The target is the pEK499-p136 HEPN domain-containing protein from Rhizobiaceae.

Target sequence: MSAPERIYPTLNDLKFEIGQVLVCWCFFENTMRDHLKGAGLPQQILKGPVISHWRTYIKTTYPDRAHELLEAVEKVARVRNPLAHCIHSLHADPWTERSAVIACAAPDGTVHSFSIDDLRAACTELSKLMVTPIPWAKGD

Starting antibody Fv, with heavy (HC) and light (LC) chains each numbered sequentially: VH: EVQLVESGGGLVQPGGSLRLSCAASGFDINYVQIHWVRQAPGKGLEWVASINPYEGSTSYADSVKGRFTISADTSKNTAYLQMNSLRAEDTAVYYCARLTLLGLDYWGQGTLVTVSS VL: DIQMTQSPSSLSASVGDRVTITCRASQSIEDNLAWYQQKPGKAPKLLIYSASILQSGVPSRFSGSRSGTDFTLTISSLQPEDFATYYCQQYDSKRPTFGQGTKVEIK

This is the structural model for those sequences.
Amino acid sequence: MSAPERIYPTLNDLKFEIGQVLVCWCFFENTMRDHLKGAGLPQQILKGPVISHWRTYIKTTYPDRAHELLEAVEKVARVRNPLAHCIHSLHADPWTERSAVIACAAPDGTVHSFSIDDLRAACTELSKLMVTPIPWAKGD
Amino acid sequence: EVQLVESGGGLVQPGGSLRLSCAASGFDINYVQIHWVRQAPGKGLEWVASINPYEGSTSYADSVKGRFTISADTSKNTAYLQMNSLRAEDTAVYYCARLTLLGLDYWGQGTLVTVSS
Amino acid sequence: DIQMTQSPSSLSASVGDRVTITCRASQSIEDNLAWYQQKPGKAPKLLIYSASILQSGVPSRFSGSRSGTDFTLTISSLQPEDFATYYCQQYDSKRPTFGQGTKVEIK
Repeated sequence: MSAPERIYPTLNDLKFEIGQVLVCWCFFENTMRDHLKGAGLPQQILKGPVISHWRTYIKTTYPDRAHELLEAVEKVARVRNPLAHCIHSLHADPWTERSAVIACAAPDGTVHSFSIDDLRAACTELSKLMVTPIPWAKGD
Repeated sequence: EVQLVESGGGLVQPGGSLRLSCAASGFDINYVQIHWVRQAPGKGLEWVASINPYEGSTSYADSVKGRFTISADTSKNTAYLQMNSLRAEDTAVYYCARLTLLGLDYWGQGTLVTVSS
Repeated sequence: DIQMTQSPSSLSASVGDRVTITCRASQSIEDNLAWYQQKPGKAPKLLIYSASILQSGVPSRFSGSRSGTDFTLTISSLQPEDFATYYCQQYDSKRPTFGQGTKVEIK
């Protein structure tokens, strides 16, 4: 009996989307660094933990939108951080719907599972966050 | 190097107007807040107004609200303070400063505004 | 508005003395407090930001600390160039506010 044509994501499709999240995050880190450079901040701030300094910068400069913006970043970080450090297993069956899953196991034993749609959503959110080189500022 | 330079101070009669400028260099004012702080002779520092130039959002001290307008021209990297209906109590040295995660880390030299008959 | 109550309003001290200036916020401002030094005829100069972090180029005899809403600037051994007026300032809100200042004079 011949195998049916695949119509669902493969393991290679899953690996591609993992790579996309990691690459998009790196571009977002450059955006964060560019914001700090635009403010004329010293090298000690630019060389340090860019996320931490950038969070404080956003809270200080754009206080009315800081919560919304920083929560959006944290939501993506909850996907990206396990992928960067904690991948335990990958599964994808191109003949079974919704089978593509990444399991990440943190050192404390916590397990996080992500679908391919979770990865695509993270990249979409990162793209929105990178639309301008200037921080998202208070609406009217 | 980061610099802020105020200009436009001078002597004006009560009810008159002046426009102060704050020219910034070494950074892009779109990435910071710009603040005006004044100091009356022999007195302490009093915050006057602030602008986020990227969004144009502004804040004012109650003592100047309705009389002063802060603005920015980001293409010139410059902030402005339009002061109308000036009163004797507005007599002060006016400083501009930038706000970052480091607080008001750079200040201009100040420009003197004197309101008297 | 967040009120910053600074004390004392003035003090006299000798070179080498330990000097302490306090500032109380009317509500929580976390660590969003700065200390400035101002000499006659000059613009204020940032000494300390985030309650306790020294600005680049500031001598290590200056230190800042926080306990809840109480903030302290300490000069461990006063030098001749430290005779000035000192201000605290909160930058936690959109409407930053200053303490009234502390003039440090030669005894």

Every structure here, and every verdict on whether binding rises, falls or holds, is computed rather than measured.

## HC 31 and 100

The short version for HC tyrosine 31 to glycine with HC threonine 100 to leucine: likely much worse binding than the starting design, our current lead. In that design, HC Tyr31 lies against the target's His35, Gly38, Ala39 and Pro135, while HC Thr100 rests on target Leu41. The variant cannot be placed reliably. Losing a broad aromatic surface is a plausible cause, but the two mutations cannot be separated.

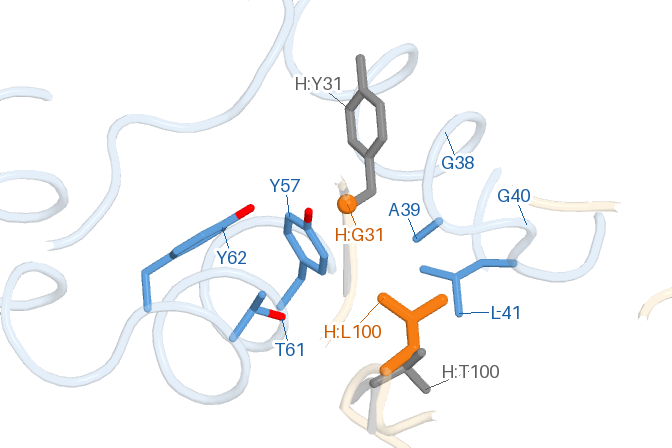
HC Gly31 and Leu100 laid onto the earlier pose near target Ala39, Leu41 and Tyr57, with old side chains gray, new ones orange and target residues blue. In every panel, a dashed line is a polar contact in that particular model; the discussion ignores those that don't recur across predictions.

## HC 100 and 101

HC threonine 100 to isoleucine and HC leucine 101 to phenylalanine leave the predicted hold far looser than the current lead's. HC Leu101 sits among the target's Leu41, His53, Thr56 and Tyr57. That largely hydrophobic patch might welcome greasier side chains, yet no dependable pose emerges, so we have no new contacts to explain the drop.

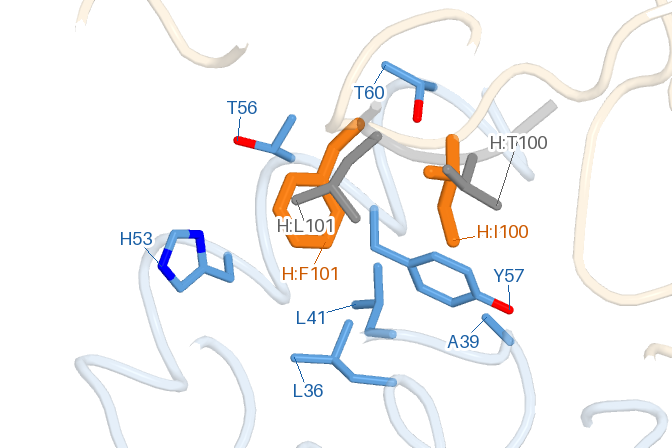
HC Ile100 and Phe101 with target Leu41, His53, Thr56 and Tyr57.

## HC 54, 99 and 101

Now take HC tyrosine 54 to serine, leucine 99 to isoleucine and leucine 101 to phenylalanine. This variant's predicted binding underperforms the current lead. In the lead, HC Tyr54 contacts target Ile134 and HC Leu99 contacts target Thr60. The variant's placement is too uncertain to show what becomes of either, and we keep the starting design.

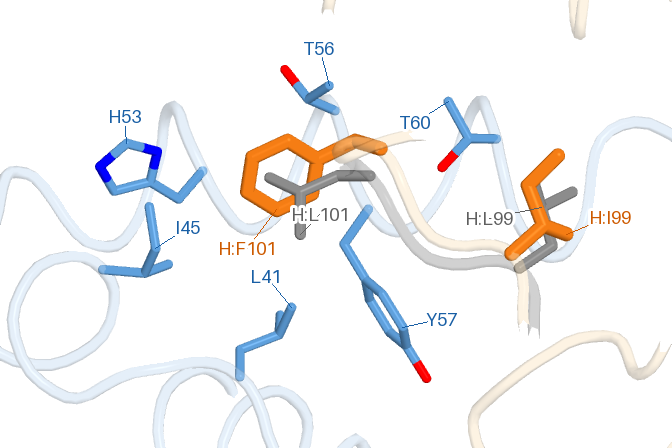
HC Ile99 and Phe101 with target Leu41, Tyr57 and Thr60.

## HC 54 and 101, LC 93

The short version for HC tyrosine 54 to serine, HC leucine 101 to phenylalanine and LC serine 93 to asparagine: likely better binding. HC Ser54 trades tyrosine's contact with target Ile134 for packing and a backbone-directed hydrogen bond at target Trp136. HC Phe101 keeps leucine's partners and adds the target's Ile45 and Thr60, suggesting the ring fills this patch more fully. LC 93 makes no lasting contact either way.

All three mutations enter the current lead. Both HC changes were also in the previous variant, so their company evidently matters.

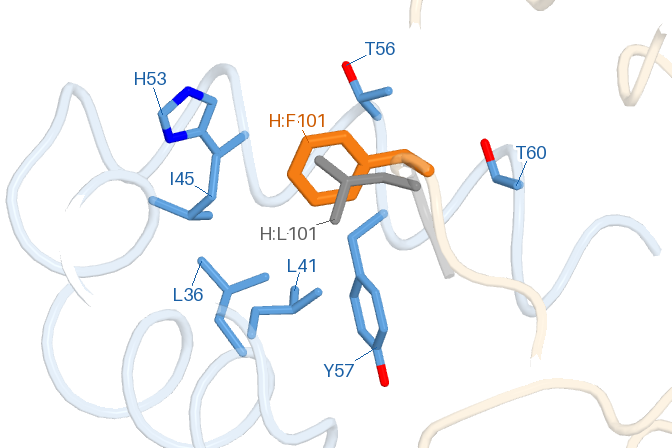
HC Phe101 among target Leu41, Ile45, His53, Thr56, Tyr57 and Thr60.

## HC 100, LC 94 and 96

HC threonine 100 to isoleucine, LC lysine 94 to glycine and LC proline 96 to alanine leave the predicted hold tighter. HC Ile100 keeps target Leu41 and adds target Tyr57, both good partners for a nonpolar side chain. LC Gly94 gives up lysine's salt bridge to target Asp64 and only grazes target Pro63. LC 96 stays out of steady contact.

Elsewhere, HC Ser54 gains a hydrogen bond to target Tyr62 as HC Asn30 and Asn52 lose touch with it, and HC Glu55 no longer sits near the like-charged target Asp64. The gain may be shared among these shifts. We carry all three mutations forward, so the current lead now includes the HC Ile100 and Phe101 pair that fared poorly on the starting design.

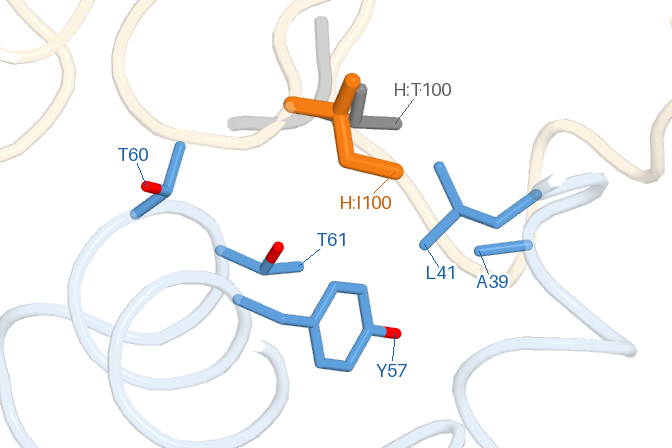
HC Ile100 beside target Ala39, Leu41 and Tyr57.

## HC 99, LC 94

With HC leucine 99 to isoleucine and LC glycine 94 to glutamine, the variant's predicted binding outperforms the current lead. HC 99 still rests on target Thr60, and LC 94 still just brushes target Pro63, so the contacts don't explain the gain. Both mutations join the lead.

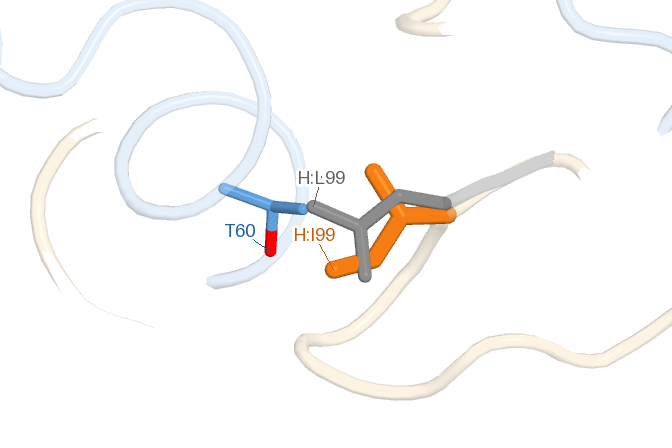
HC Ile99 beside target Thr60.

## HC 27, 28 and 30

The short version for HC phenylalanine 27 to leucine, aspartate 28 to glutamate and asparagine 30 to isoleucine: likely worse binding. HC 27 goes from skimming the target to packing on its Ala39. HC 28 keeps its main-chain hydrogen bond with target Gly38, and HC 30 stays on target Pro135. However, HC Ser54 loses its bond to the backbone of target Trp136, which may outweigh the added packing. The current lead stands.

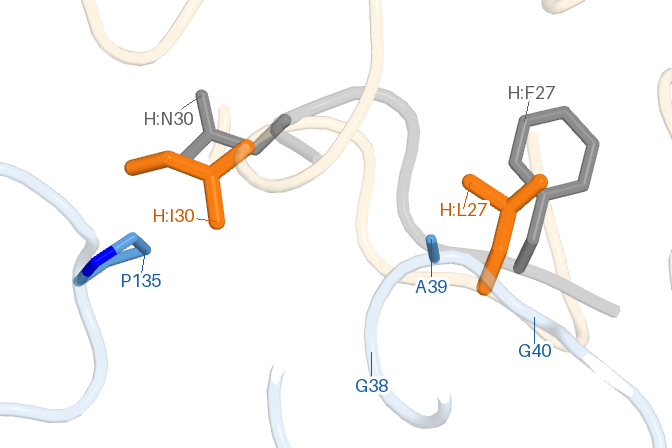
HC Leu27 and Ile30 with target Gly38, Ala39, Gly40 and Pro135.

## HC 27 and 98

HC phenylalanine 27 to asparagine and HC arginine 98 to glutamine leave the predicted hold far looser. HC Arg98 hydrogen-bonds to the backbone of target Ala39, whereas the shorter, neutral glutamine finds no stable partner. HC Asn27 bonds to that backbone instead, but HC Asn30, Tyr31 and Ser54 lose contacts along the target's loop from Ile134 to Trp136. The replacement bond apparently fails to compensate.

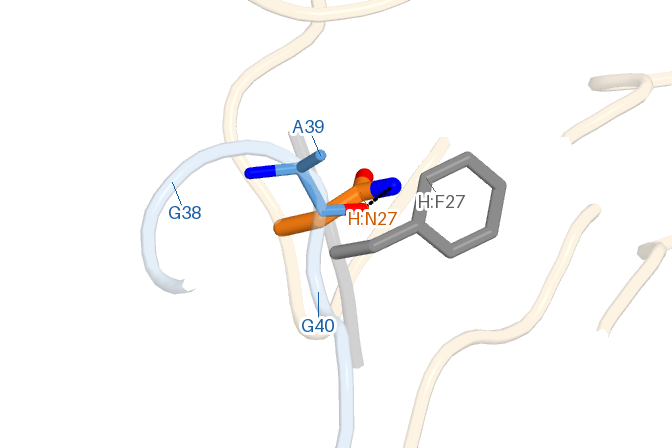
HC Asn27 beside target Gly38, Ala39 and Gly40.

## LC 32 and 94

With LC asparagine 32 to glycine and LC glutamine 94 to glycine, the variant's predicted binding parallels the current lead, which we keep. LC 32 loses a faint touch on target Lys59, and LC 94 remains at the fringe of target Pro63. Neither side chain seems to contribute much.

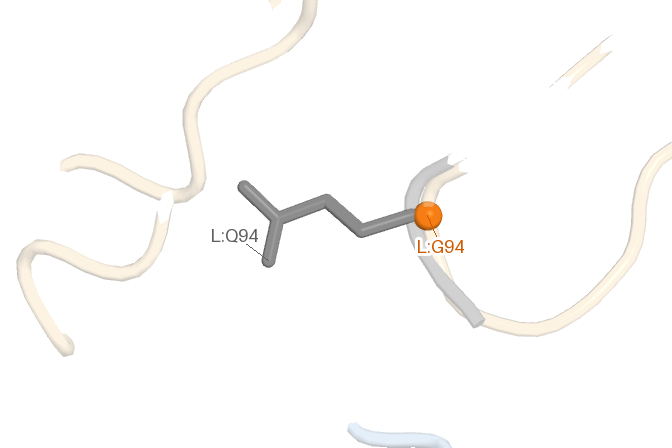
LC glutamine 94 to glycine, with no target residue close enough to draw.

## HC 27 and 54

The short version for HC phenylalanine 27 to asparagine with HC serine 54 to arginine: likely much worse binding. In the current lead, HC Ser54 nestles against target Pro135 and hydrogen-bonds to the target's Tyr62 and Trp136. Arginine may be too large there, but the variant has no trustworthy pose, and HC Asn27 has already appeared in another steep drop.

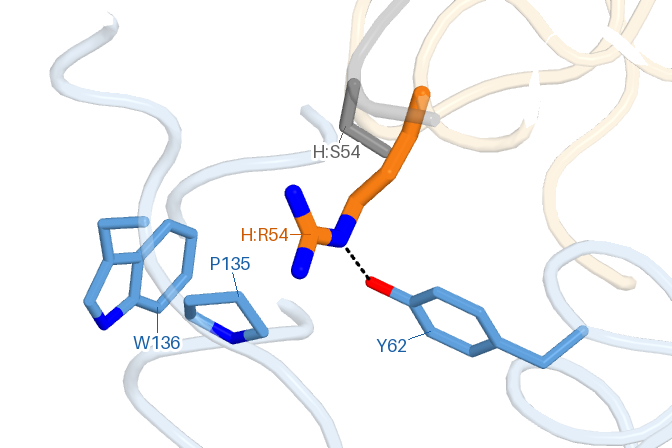
HC Arg54 with target Tyr62, Pro135 and Trp136.

## HC 30 and 33

HC asparagine 30 to serine and HC glutamine 33 to glutamate leave the predicted hold much looser. HC 30 keeps target Pro135, but HC 33 loses its hydrogen bonds to the backbone of target Thr60 and Thr61. Glutamine's amide can donate to backbone carbonyls and charged glutamate cannot, which makes this the likelier cause. HC Ser54 also loses its bond to target Tyr62.

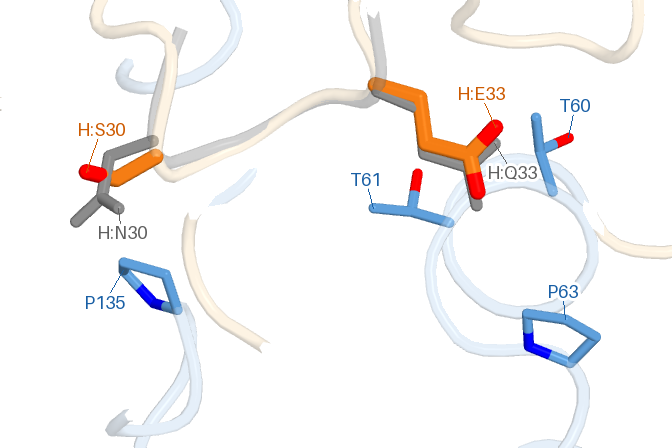
HC Ser30 and Glu33 with target Thr60, Thr61 and Pro135.

## HC 104, LC 29 and 94

Next come HC leucine 104 to phenylalanine, LC isoleucine 29 to valine and LC glutamine 94 to glycine. This variant's predicted binding roughly matches the current lead, which stays. The first two positions have no persistent target contact before or after, and LC 94 again makes only glancing contact with target Pro63.

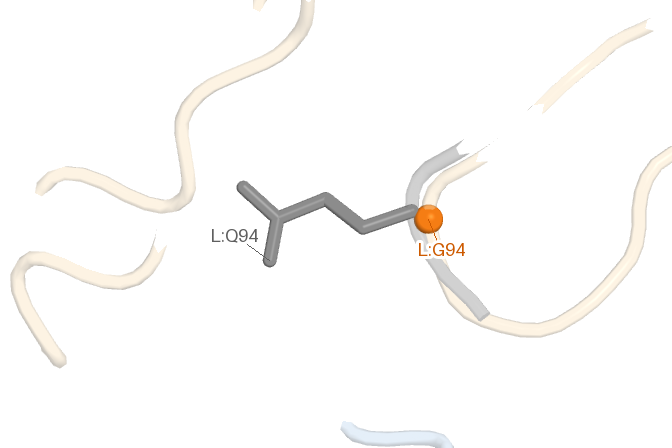
LC Gly94 replacing glutamine, with no target residue near enough to show.

## HC 54 and 55, LC 32

The short version for HC serine 54 to isoleucine, HC glutamate 55 to arginine and LC asparagine 32 to phenylalanine: likely far worse binding. HC Ile54 packs on the target's Thr61, Tyr62 and Pro135 but lacks serine's hydrogen bonds. HC 55 swaps a salt bridge with target Arg65 for one with target Asp64, and lets go of target Trp136. LC Phe32 settles on target Lys59, while HC Tyr31 loses target Ile134 and Pro135. The new contacts seem a poor exchange for that grip on the loop.

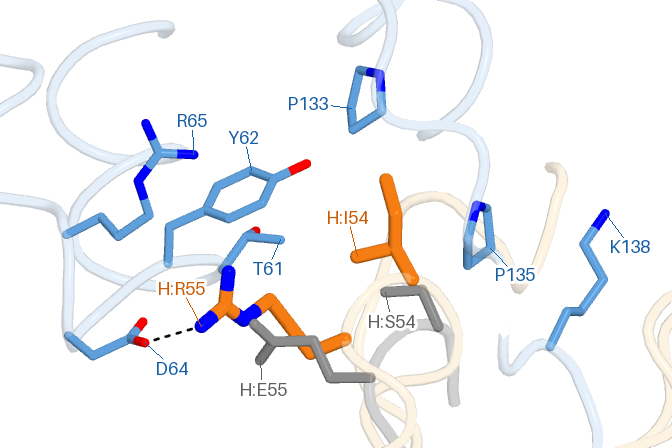
HC Ile54 and Arg55 with target Tyr62, Asp64, Arg65 and Pro135.

## HC 54 and 99

HC serine 54 to tyrosine and HC isoleucine 99 to leucine, both reversions, leave the predicted hold far looser. HC Leu99 still meets target Thr60. HC Tyr54 bonds to the backbone of target Pro133 and Ile134, abandoning target Tyr62 and Trp136, and HC Glu55 loses its salt bridge to target Arg65. The bulky ring may displace its neighbours, though the change at HC 99 could also contribute.

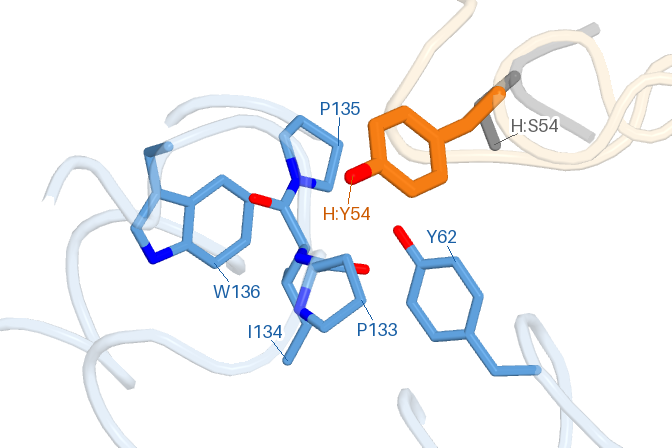
HC Tyr54 with target Tyr62, Pro133, Ile134, Pro135 and Trp136.

## HC 31 and 101

With HC tyrosine 31 to phenylalanine and HC phenylalanine 101 to isoleucine, the variant's predicted binding falls far below the current lead. Both positions pack broadly against the target in the lead. One now loses a hydroxyl and the other its ring, and without a credible pose we cannot say which matters more.

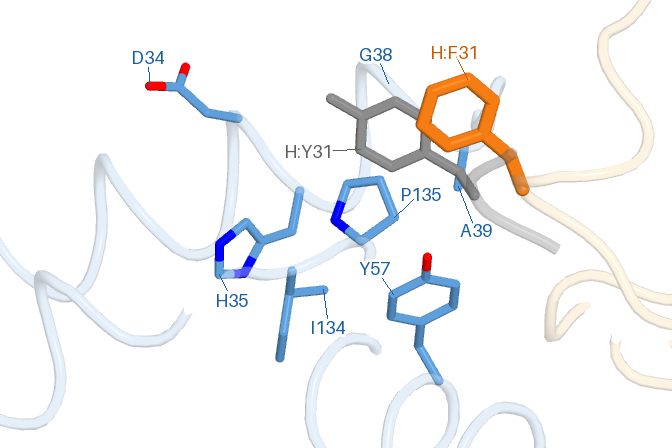
HC Phe31 with target His35, Gly38, Ala39, Tyr57 and Pro135.

## What this target wants

The best design overall is the sixth variant, carrying HC Ser54, Ile99, Ile100 and Phe101 with LC Asn93, Gln94 and Ala96. It is predicted to bind far better than the start, with moderate confidence in the modelled interface.

Final sequence: VH: EVQLVESGGGLVQPGGSLRLSCAASGFDINYVQIHWVRQAPGKGLEWVASINPSEGSTSYADSVKGRFTISADTSKNTAYLQMNSLRAEDTAVYYCARIIFLGLDYWGQGTLVTVSS VL: DIQMTQSPSSLSASVGDRVTITCRASQSIEDNLAWYQQKPGKAPKLLIYSASILQSGVPSRFSGSRSGTDFTLTISSLQPEDFATYYCQQYDNQRATFGQGTKVEIK

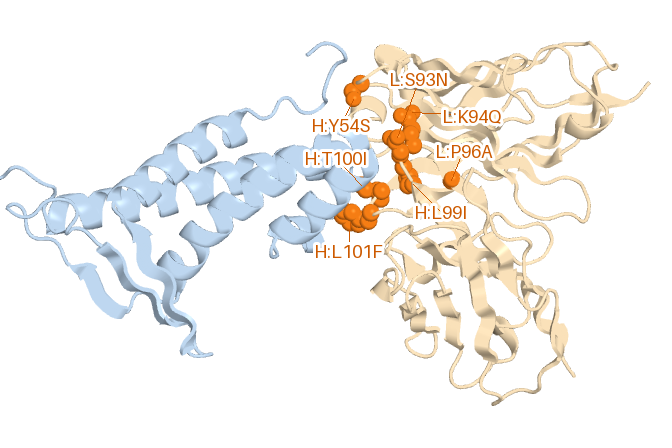
The whole final complex, target pale blue and binder pale orange, with side chains that differ from the start as orange spheres.

The predictions favor an interface carried mainly by the heavy chain. HC Tyr31 spreads across target His35, Gly38, Ala39, Ile134 and Pro135, while HC Phe101 covers target Leu41, His53, Thr56 and Tyr57, with nonpolar isoleucines at HC 99 and 100. Around this packing, they favor hydrogen-bond donors facing the target's backbone: HC Gln33 at Thr60 and Thr61, and HC Arg98 at Ala39. Near target Tyr62 and Trp136, they favor a small hydroxyl side chain at HC 54, next to an acidic HC 55 that pairs with target Arg65.

LC 94 appears tolerant. The changes to avoid, each tested only alongside others, are bulk at HC 54, an acid at HC 33, charge reversal at HC 55, and replacing HC Phe27, Tyr31, Arg98 or Phe101.